# Reshaping a nanobody against the phosphocarrier protein HPr

The starting design was a 121-residue nanobody (VHH) modelled against the phosphocarrier protein HPr from Clostridia, where it lay across a patch of helix, strand and loop.

Target sequence: MTETINVANIDKVHKNPIAELVQTACQFESHIDISSEGKNINAKSLMGIMAFGLRDGMSVTISAEGNDADKAVETIKKFLIGE

Starting nanobody: QVQLVESGGGLVQAGGSLRLSCAASGFTYSDYAMRWYRQAPGKEREWVAAILSGIPLTYYADSVKGRFTISRDNAKNTVYLQMNSLKPEDTAVYYCNVLKIIDPYSDEDYWGQGTQVTVSA

Predicted structure:
Amino acid sequence: MTETINVANIDKVHKNPIAELVQTACQFESHIDISSEGKNINAKSLMGIMAFGLRDGMSVTISAEGNDADKAVETIKKFLIGE
Amino acid sequence: QVQLVESGGGLVQAGGSLRLSCAASGFTYSDYAMRWYRQAPGKEREWVAAILSGIPLTYYADSVKGRFTISRDNAKNTVYLQMNSLKPEDTAVYYCNVLKIIDPYSDEDYWGQGTQVTVSA
């Protein structure tokens, strides 16, 4: 399952977006990657997310593989677009 | 090889408490999360709580916040789930899970066999 989105309102909607993204990703059984401009990281890795450099306007591709992949991609998409 | 053994399940009346344990063996990775999931009859398995290694961060599903507490005893390599103010809707098989973060690109997870929790009205 794969979707591409533009990051929006990341700091406006989330108090601690890096920690909250990792927490959100860790709820899912599926493996979750996010990628942008040649960087690809595991969304469940705190160190990976810290190094990724999330910011508004960034084009990010979300991919997941596993039993709950559809729910995982949808949830991470909503997080990253500020919903 | 990672092995997970859950214990502490049983039958309890609504409003009561149970403490689940998950004894882990066979892993040496320093970057991991220990998670609890549950599956009620006829429902999909759902996440309940998580605790990360190396950083004392704990997370809970909204449905259990304030009632459940996850904790870890590193000396015993055991994670616990303290369940208070239990409700009939908490009835499920509870599964322990270890998620190993191998590097920023890869992970592995492992499941216990589950322990039954039944909350009677």

All structures and binding outcomes here were predicted by computation, not measured in an experiment. Residues are numbered sequentially along each chain, without an antibody numbering scheme.

All three of the nanobody's binding loops, the CDRs, reached HPr. In CDR1, Arg35 hydrogen-bonded to the backbone of target Cys26 and Phe28, despite lying near the like charge of target Lys44. In CDR2, Ile55 rested on target Leu46 and Tyr59 on target Gln23. In CDR3, Leu99 and Ile101 covered the target's Lys44–Ser45 loop, while Pro104, Tyr105 and Asp107 met its Asn40–Asn42 strand.

The framework also took part. Its Tyr37, Trp47 and Trp111 gathered around target Gln27 and Glu29, while its Glu44 and Arg45 formed salt bridges with target Lys71 and Glu29, respectively.

Each round changed the running best, which at first was this starting design.

## Round 1: p.Asp107His

With p.Asp107His, the nanobody ended up with far worse predicted binding. Asp107 had hydrogen-bonded to target Asn42, whereas the histidine variant could not be placed reliably on HPr. A bulkier, mostly neutral ring was probably a poor substitute for a short, negative hydrogen-bond acceptor. Aspartate stayed.

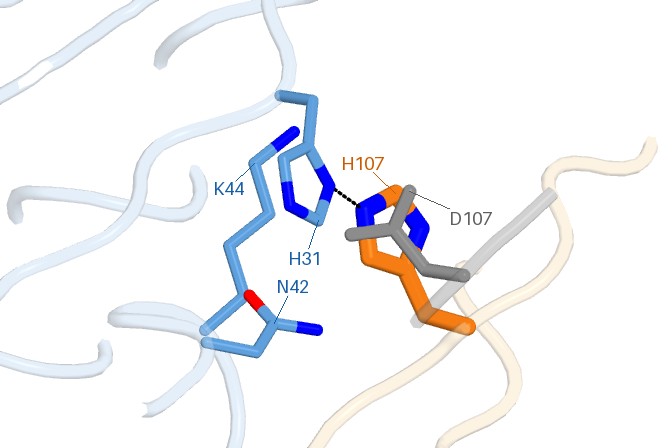
The p.Asp107His site, with the old side chain in gray, the new one in orange, and target His31, Asn42 and Lys44 in blue. Here and below, any dashes link polar atoms that lie close in one sampled model; a bond that most other predictions lack is treated as absent in the text.

## Round 2: p.Arg35Gly

Relative to the running best, p.Arg35Gly made the nanobody a much poorer predicted binder. Arginine had donated hydrogen bonds to the backbone of target Cys26 and Phe28. Glycine has no side chain to reach those groups, which may explain why no dependable binding position emerged. The change was dropped.

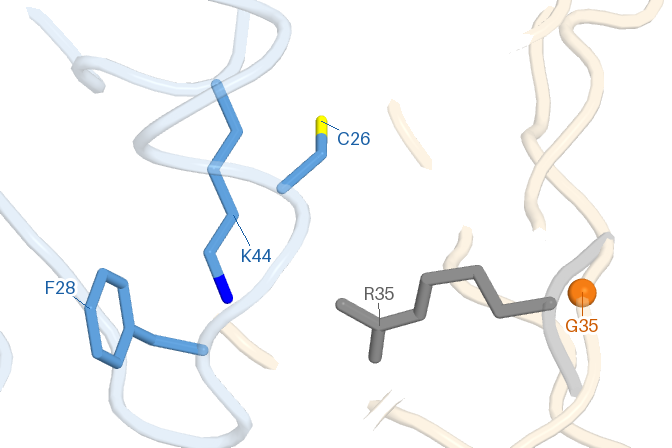
The p.Arg35Gly change overlaid on the earlier pose, beside target Cys26, Phe28 and Lys44.

## Round 3: p.Arg35Ile

The prediction for p.Arg35Ile placed it far below the running best. Isoleucine offered hydrophobic bulk but no side-chain donor for the backbone of target Cys26 and Phe28, and the complex was uncertain. Removing the positive charge near target Lys44 apparently could not make up for losing those bonds, so arginine remained.

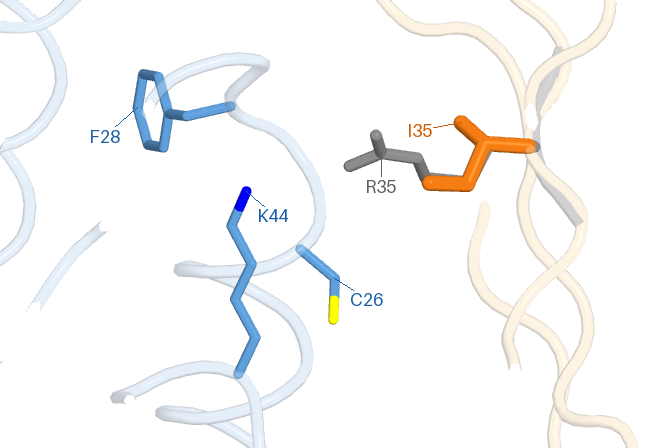
The p.Arg35Ile change overlaid on the earlier pose, with target Cys26, Phe28 and Lys44.

## Round 4: p.Asp107Gln

Under p.Asp107Gln, the modelled interface became much weaker. Glutamine could in principle have replaced aspartate's hydrogen bond to target Asn42, yet the variant found no convincing placement and was discarded. Together with histidine, it suggested that polarity was insufficient here, and that aspartate's short reach, its charge or both mattered.

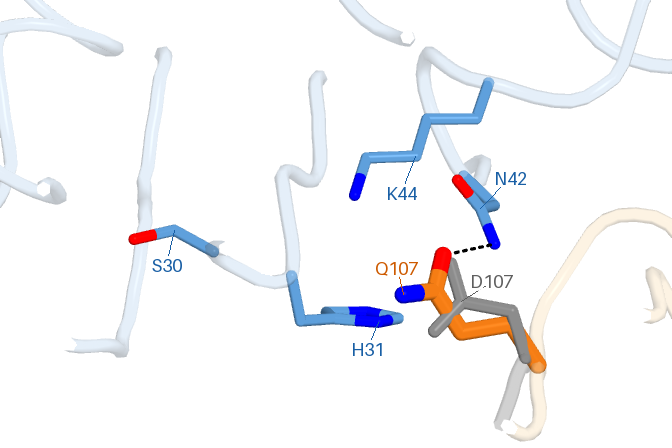
The p.Asp107Gln site with target Ser30, His31, Asn42 and Lys44.

## Round 5: p.Leu99Trp

Predicted binding after p.Leu99Trp was sharply reduced. Leu99 had lain against target Lys44, whose side chain offers a hydrocarbon stem below its charged tip. Tryptophan may have been too large for that space, though the variant's position was too uncertain to show a clash. Leucine was retained.

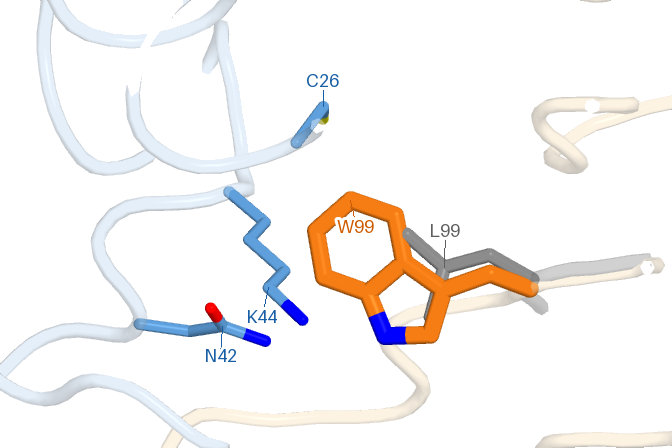
The p.Leu99Trp change superimposed on the earlier pose, near target Cys26, Asn42 and Lys44.

## Round 6: p.Tyr59Arg + p.Leu99Asn

With p.Tyr59Arg + p.Leu99Asn, the nanobody was predicted to bind far worse. The aromatic ring against target Gln23 became a flexible cation, and the leucine against target Lys44 became a polar amide. No trustworthy complex resulted. Both changes were rejected, although this round could not divide the blame between them.

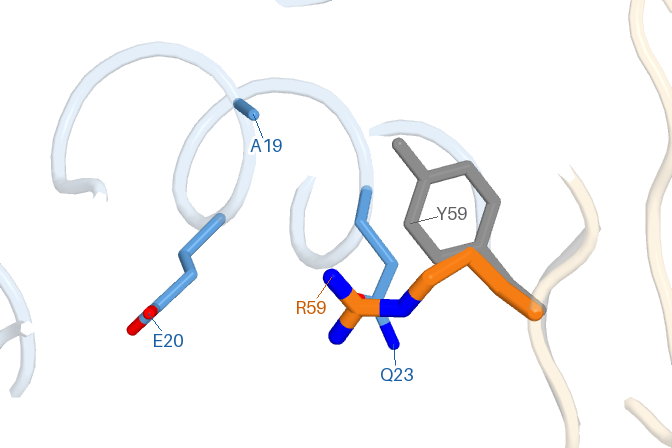
The p.Tyr59Arg change overlaid on the earlier pose, beside target Ala19, Glu20 and Gln23.

## Round 7: p.Tyr105Lys

Compared with the running best, p.Tyr105Lys gave a much poorer binder in the model. Tyrosine had spread over target Asn40 and Ile41, while the lysine variant had no well-defined placement. A narrow, charged chain plausibly covered that strand less well than a broad ring. Tyrosine stayed.

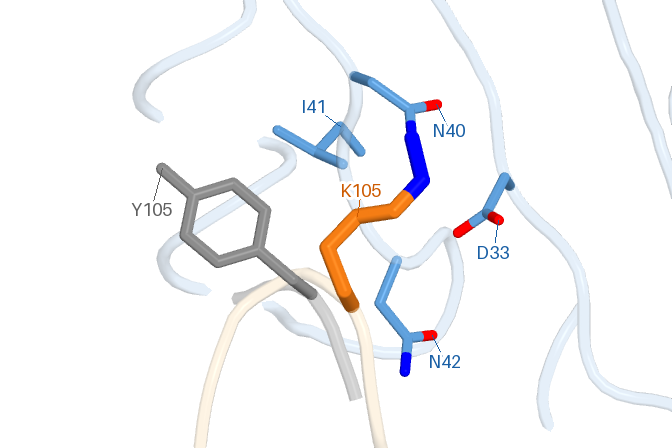
The p.Tyr105Lys site with target Asp33, Asn40, Ile41 and Asn42.

## Round 8: p.Ile101Ser

Computed binding put p.Ile101Ser far below the running best. Ile101 had nestled against target Lys44 and Ser45, and with serine the arrangement of the two proteins became unclear. The small, polar replacement probably supplied too little packing surface for this loop, and it was not kept.

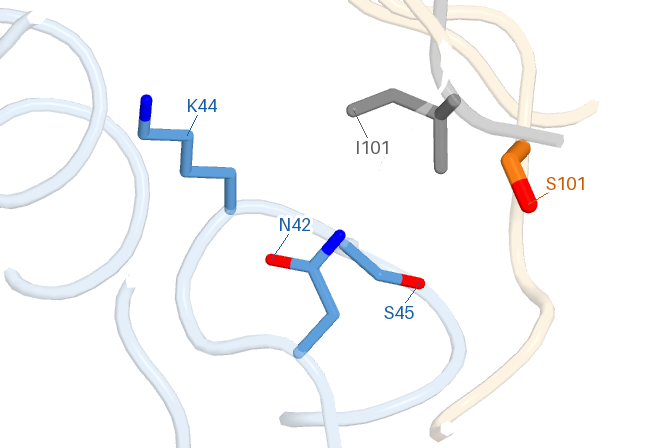
The p.Ile101Ser site with target Asn42, Lys44 and Ser45.

## Round 9: p.Arg35Ser + p.Tyr105His

Under p.Arg35Ser + p.Tyr105His, the predicted interface became far weaker. Serine lacked arginine's reach toward target Cys26 and Phe28, and histidine offered target Asn40 and Ile41 a smaller ring. The variant could not be positioned with confidence. Losing Arg35 might have sufficed, so little could be learned about histidine. The starting design remained the running best.

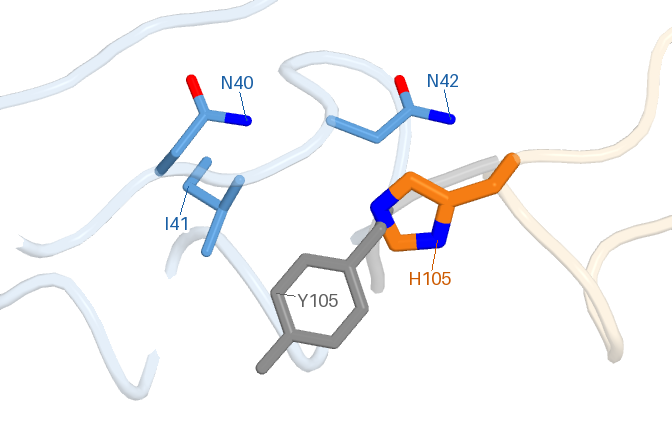
The p.Tyr105His change superimposed on the earlier pose, with target Asn40, Ile41 and Asn42.

## Round 10: p.Met34Phe + p.Gly54Leu

Predicted binding after p.Met34Phe + p.Gly54Leu was improved, and both changes were carried forward. Position 34 in CDR1 made no consistent contact with HPr as either methionine or phenylalanine. In CDR2, Gly54 had made none either, but the new leucine settled against target Leu46.

Bringing two leucines together shields nonpolar surface from water, a plausible source of the gain. Phe34 might also have helped by altering the nanobody's internal packing, however, and neither change was tested alone.

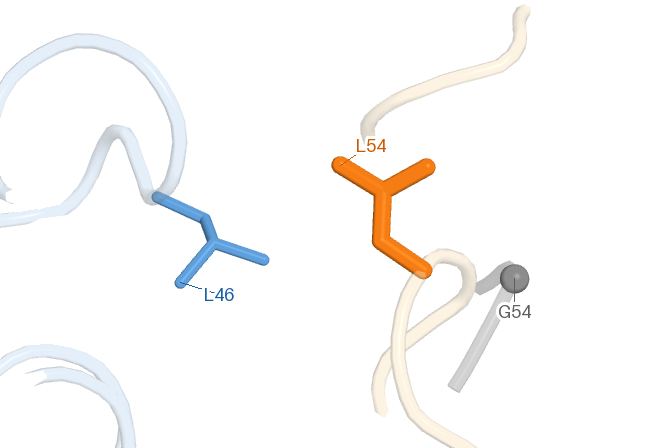
The p.Gly54Leu site beside target Leu46, with the old binder overlaid on the new pose.

## Round 11: p.Lys100Leu

With p.Lys100Leu, the nanobody ended up binding better in the prediction, and the change joined the running best. Neither lysine nor leucine at this CDR3 position touched HPr consistently, so contacts did not explain the gain. An effect on the loop carrying its neighbours Leu99 and Ile101 was possible but not demonstrated.

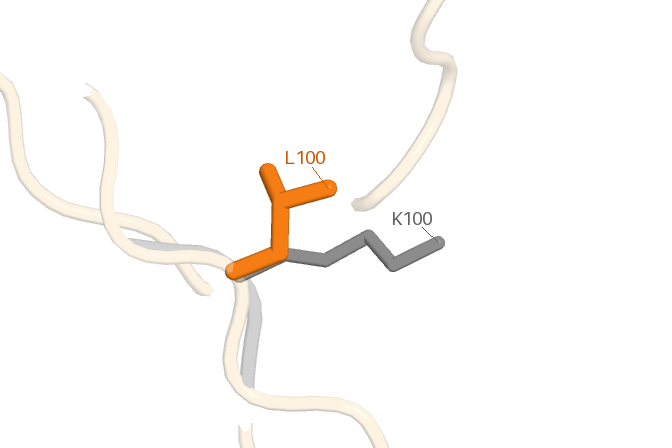
The p.Lys100Leu site, with no target residue near enough to be drawn.

## Round 12: p.Leu99Asn

Relative to the running best, p.Leu99Asn made a far poorer predicted binder. Asparagine only grazed target Lys44, where leucine had packed, and binder Tyr105 lost its contact with target Ile41. Elsewhere, binder Asp31 gained a hydrogen bond to target Ser45, and binder Leu52 and Leu54 gained packing against target Val22 and Met47, respectively.

These additions did not compensate, and the change was dropped. Read alongside the tryptophan result, this suggested that position 99 needed both moderate size and nonpolar character.

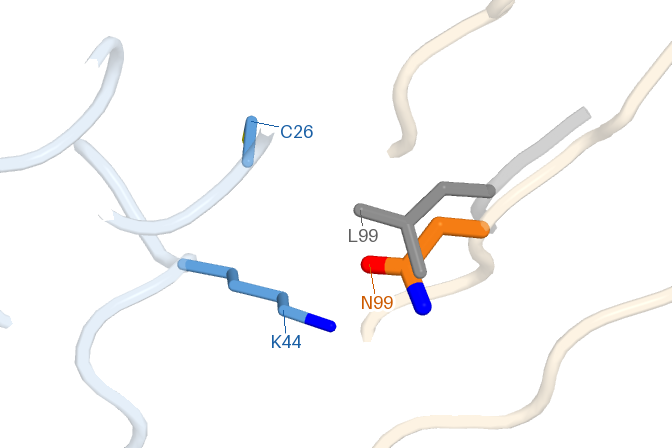
The p.Leu99Asn site with target Cys26 and Lys44.

## Round 13: p.Tyr105Arg

The model placed p.Tyr105Arg far below the running best. Arginine kept tyrosine's contact with target Asn40 but not with Ile41, and binder Ile55 lost a contact it had by then made with target Ala19. Binder Asp31 gained a hydrogen bond to target Ser45, and binder Leu54 reached target Met47.

As with lysine, a flexible cation seemed unable to replace the ring beside the target's nonpolar Ile41. Tyrosine was kept.

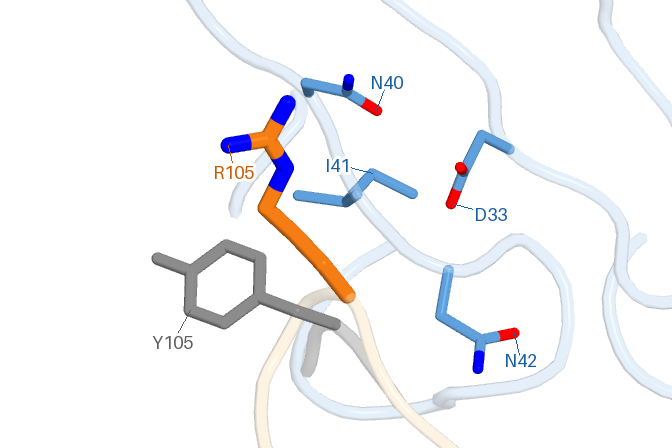
The p.Tyr105Arg site with target Asp33, Asn40, Ile41 and Asn42.

## Round 14: p.Arg35Asp + p.Leu57His

Under p.Arg35Asp + p.Leu57His, the computed interface became much weaker. Leu57 had only brushed target Gln23, and the new variant's contacts could not be assigned reliably. Aspartate might seem a good partner for target Lys44, but it cannot donate arginine's hydrogen bonds to the target backbone. That loss was a likely cause, though histidine's effect was not isolated. Neither change was kept.

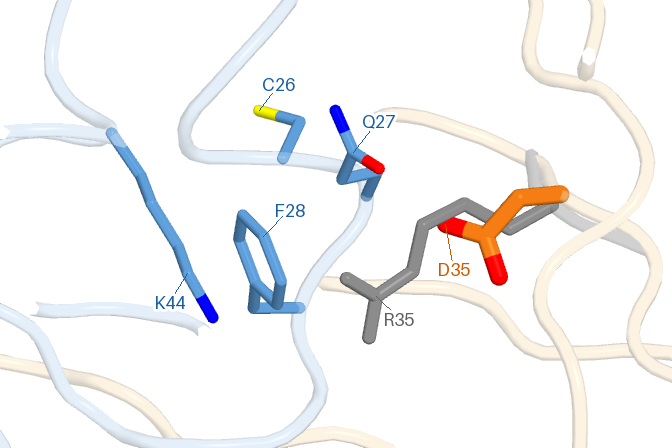
The p.Arg35Asp change overlaid on the earlier pose, with target Cys26, Gln27, Phe28 and Lys44.

## Round 15: p.Leu52Gly + p.Asp107Pro

Expected binding after p.Leu52Gly + p.Asp107Pro was greatly reduced. In the running best, Leu52 lightly touched target Val22, and Asp107 hydrogen-bonded to target His31 as well as Asn42. The variant had no reliable fit and was discarded. Proline removed the carboxylate and restricted the backbone, while glycine removed bulk and added flexibility, so either could have contributed.

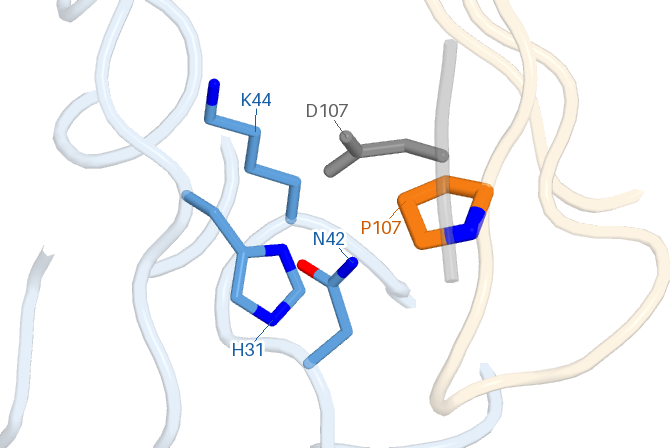
The p.Asp107Pro site with target His31, Asn42 and Lys44.

## Round 16: p.Arg35Tyr + p.Tyr105Phe

With p.Arg35Tyr + p.Tyr105Phe, modelled binding ended up far worse. Phenylalanine preserved the ring that had met target Asn40 and Ile41, but tyrosine probably could not reproduce arginine's bonds to target Cys26 and Phe28. No credible placement emerged and the pair was dropped, leaving open whether Phe105 alone would have been tolerated.

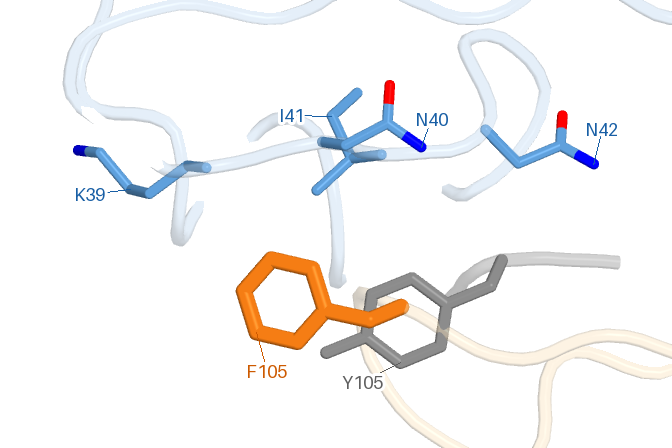
The p.Tyr105Phe site with target Lys39, Asn40, Ile41 and Asn42.

## Round 17: p.Leu57Asn

Relative to the running best, p.Leu57Asn made the nanobody a better predicted binder, and the change was kept. Where leucine had merely skimmed target Gln23, Asn57 formed a backbone hydrogen bond with it. Binder Leu52 also gained packing against target Gln23 and Cys26, as did binder Ile55 against Gln23. The smaller, polar residue appeared to let CDR2 sit more closely along this helix.

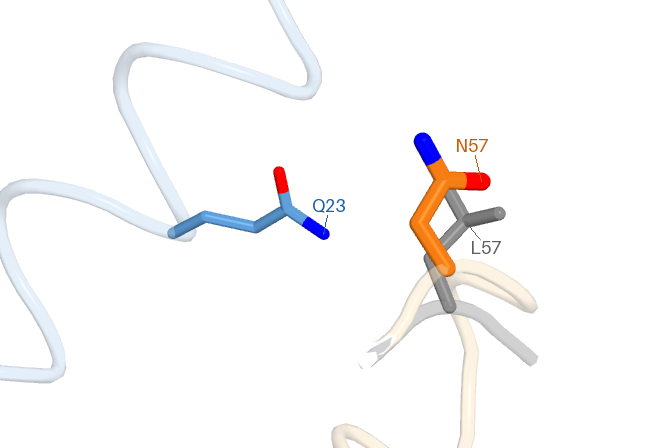
The p.Leu57Asn site with target Gln23.

## The final design: p.Met34Phe + p.Gly54Leu + p.Leu57Asn + p.Lys100Leu

The design from round 17 was the best overall, with a confidently modelled interface and far better predicted binding than the start.

Final nanobody: QVQLVESGGGLVQAGGSLRLSCAASGFTYSDYAFRWYRQAPGKEREWVAAILSLIPNTYYADSVKGRFTISRDNAKNTVYLQMNSLKPEDTAVYYCNVLLIIDPYSDEDYWGQGTQVTVSA

Most original contacts survived, although binder Glu44 no longer paired with target Lys71, and binder Tyr105 packed only against target Ile41. The clearest growth was in CDR2, where Ile55 now lay against target Ala19, Val22, Gln23 and Leu46.

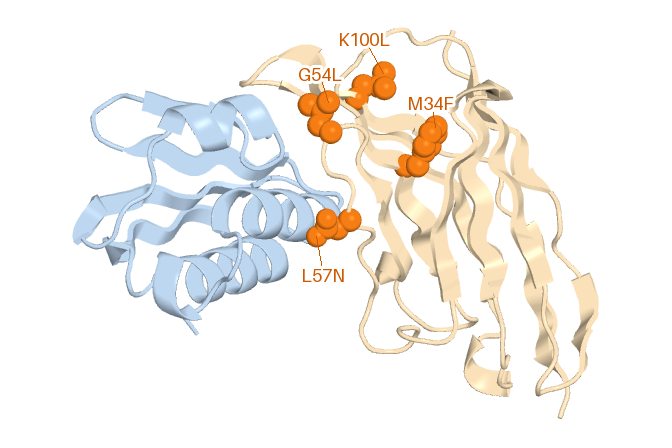
The whole final complex, with HPr in pale blue, the nanobody in pale orange and the side chains that differ from the start as orange spheres.

## What HPr wanted from a binder

The predictions favored two polar anchors on the binder: arginine at 35, a long hydrogen-bond donor for the backbone of target Cys26 and Phe28, and aspartate at 107, a short acceptor for target His31 and Asn42. Around these, they favored medium-sized aliphatic side chains at 99 and 101 against the target's Lys44 loop, and tyrosine at 105 over target Ile41. The framework contacts with target Gln27 and Glu29 persisted, as did the backbone bond from binder Pro104 to target Asn42, but no round tested them.

Room for predicted improvement lay at binder positions that had made little or no contact. Asparagine was favored at 57 beside target Gln23, and leucine at 100 for reasons the contacts did not reveal. Leucine at 54 against target Leu46 was favored in combination with phenylalanine at 34.

The predictions argued against replacing Arg35, even with a like charge nearby, or exchanging Asp107 for a neutral polar residue. They also disfavored a very bulky or polar side chain at 99, a small polar one at 101, and a flexible cation at 105.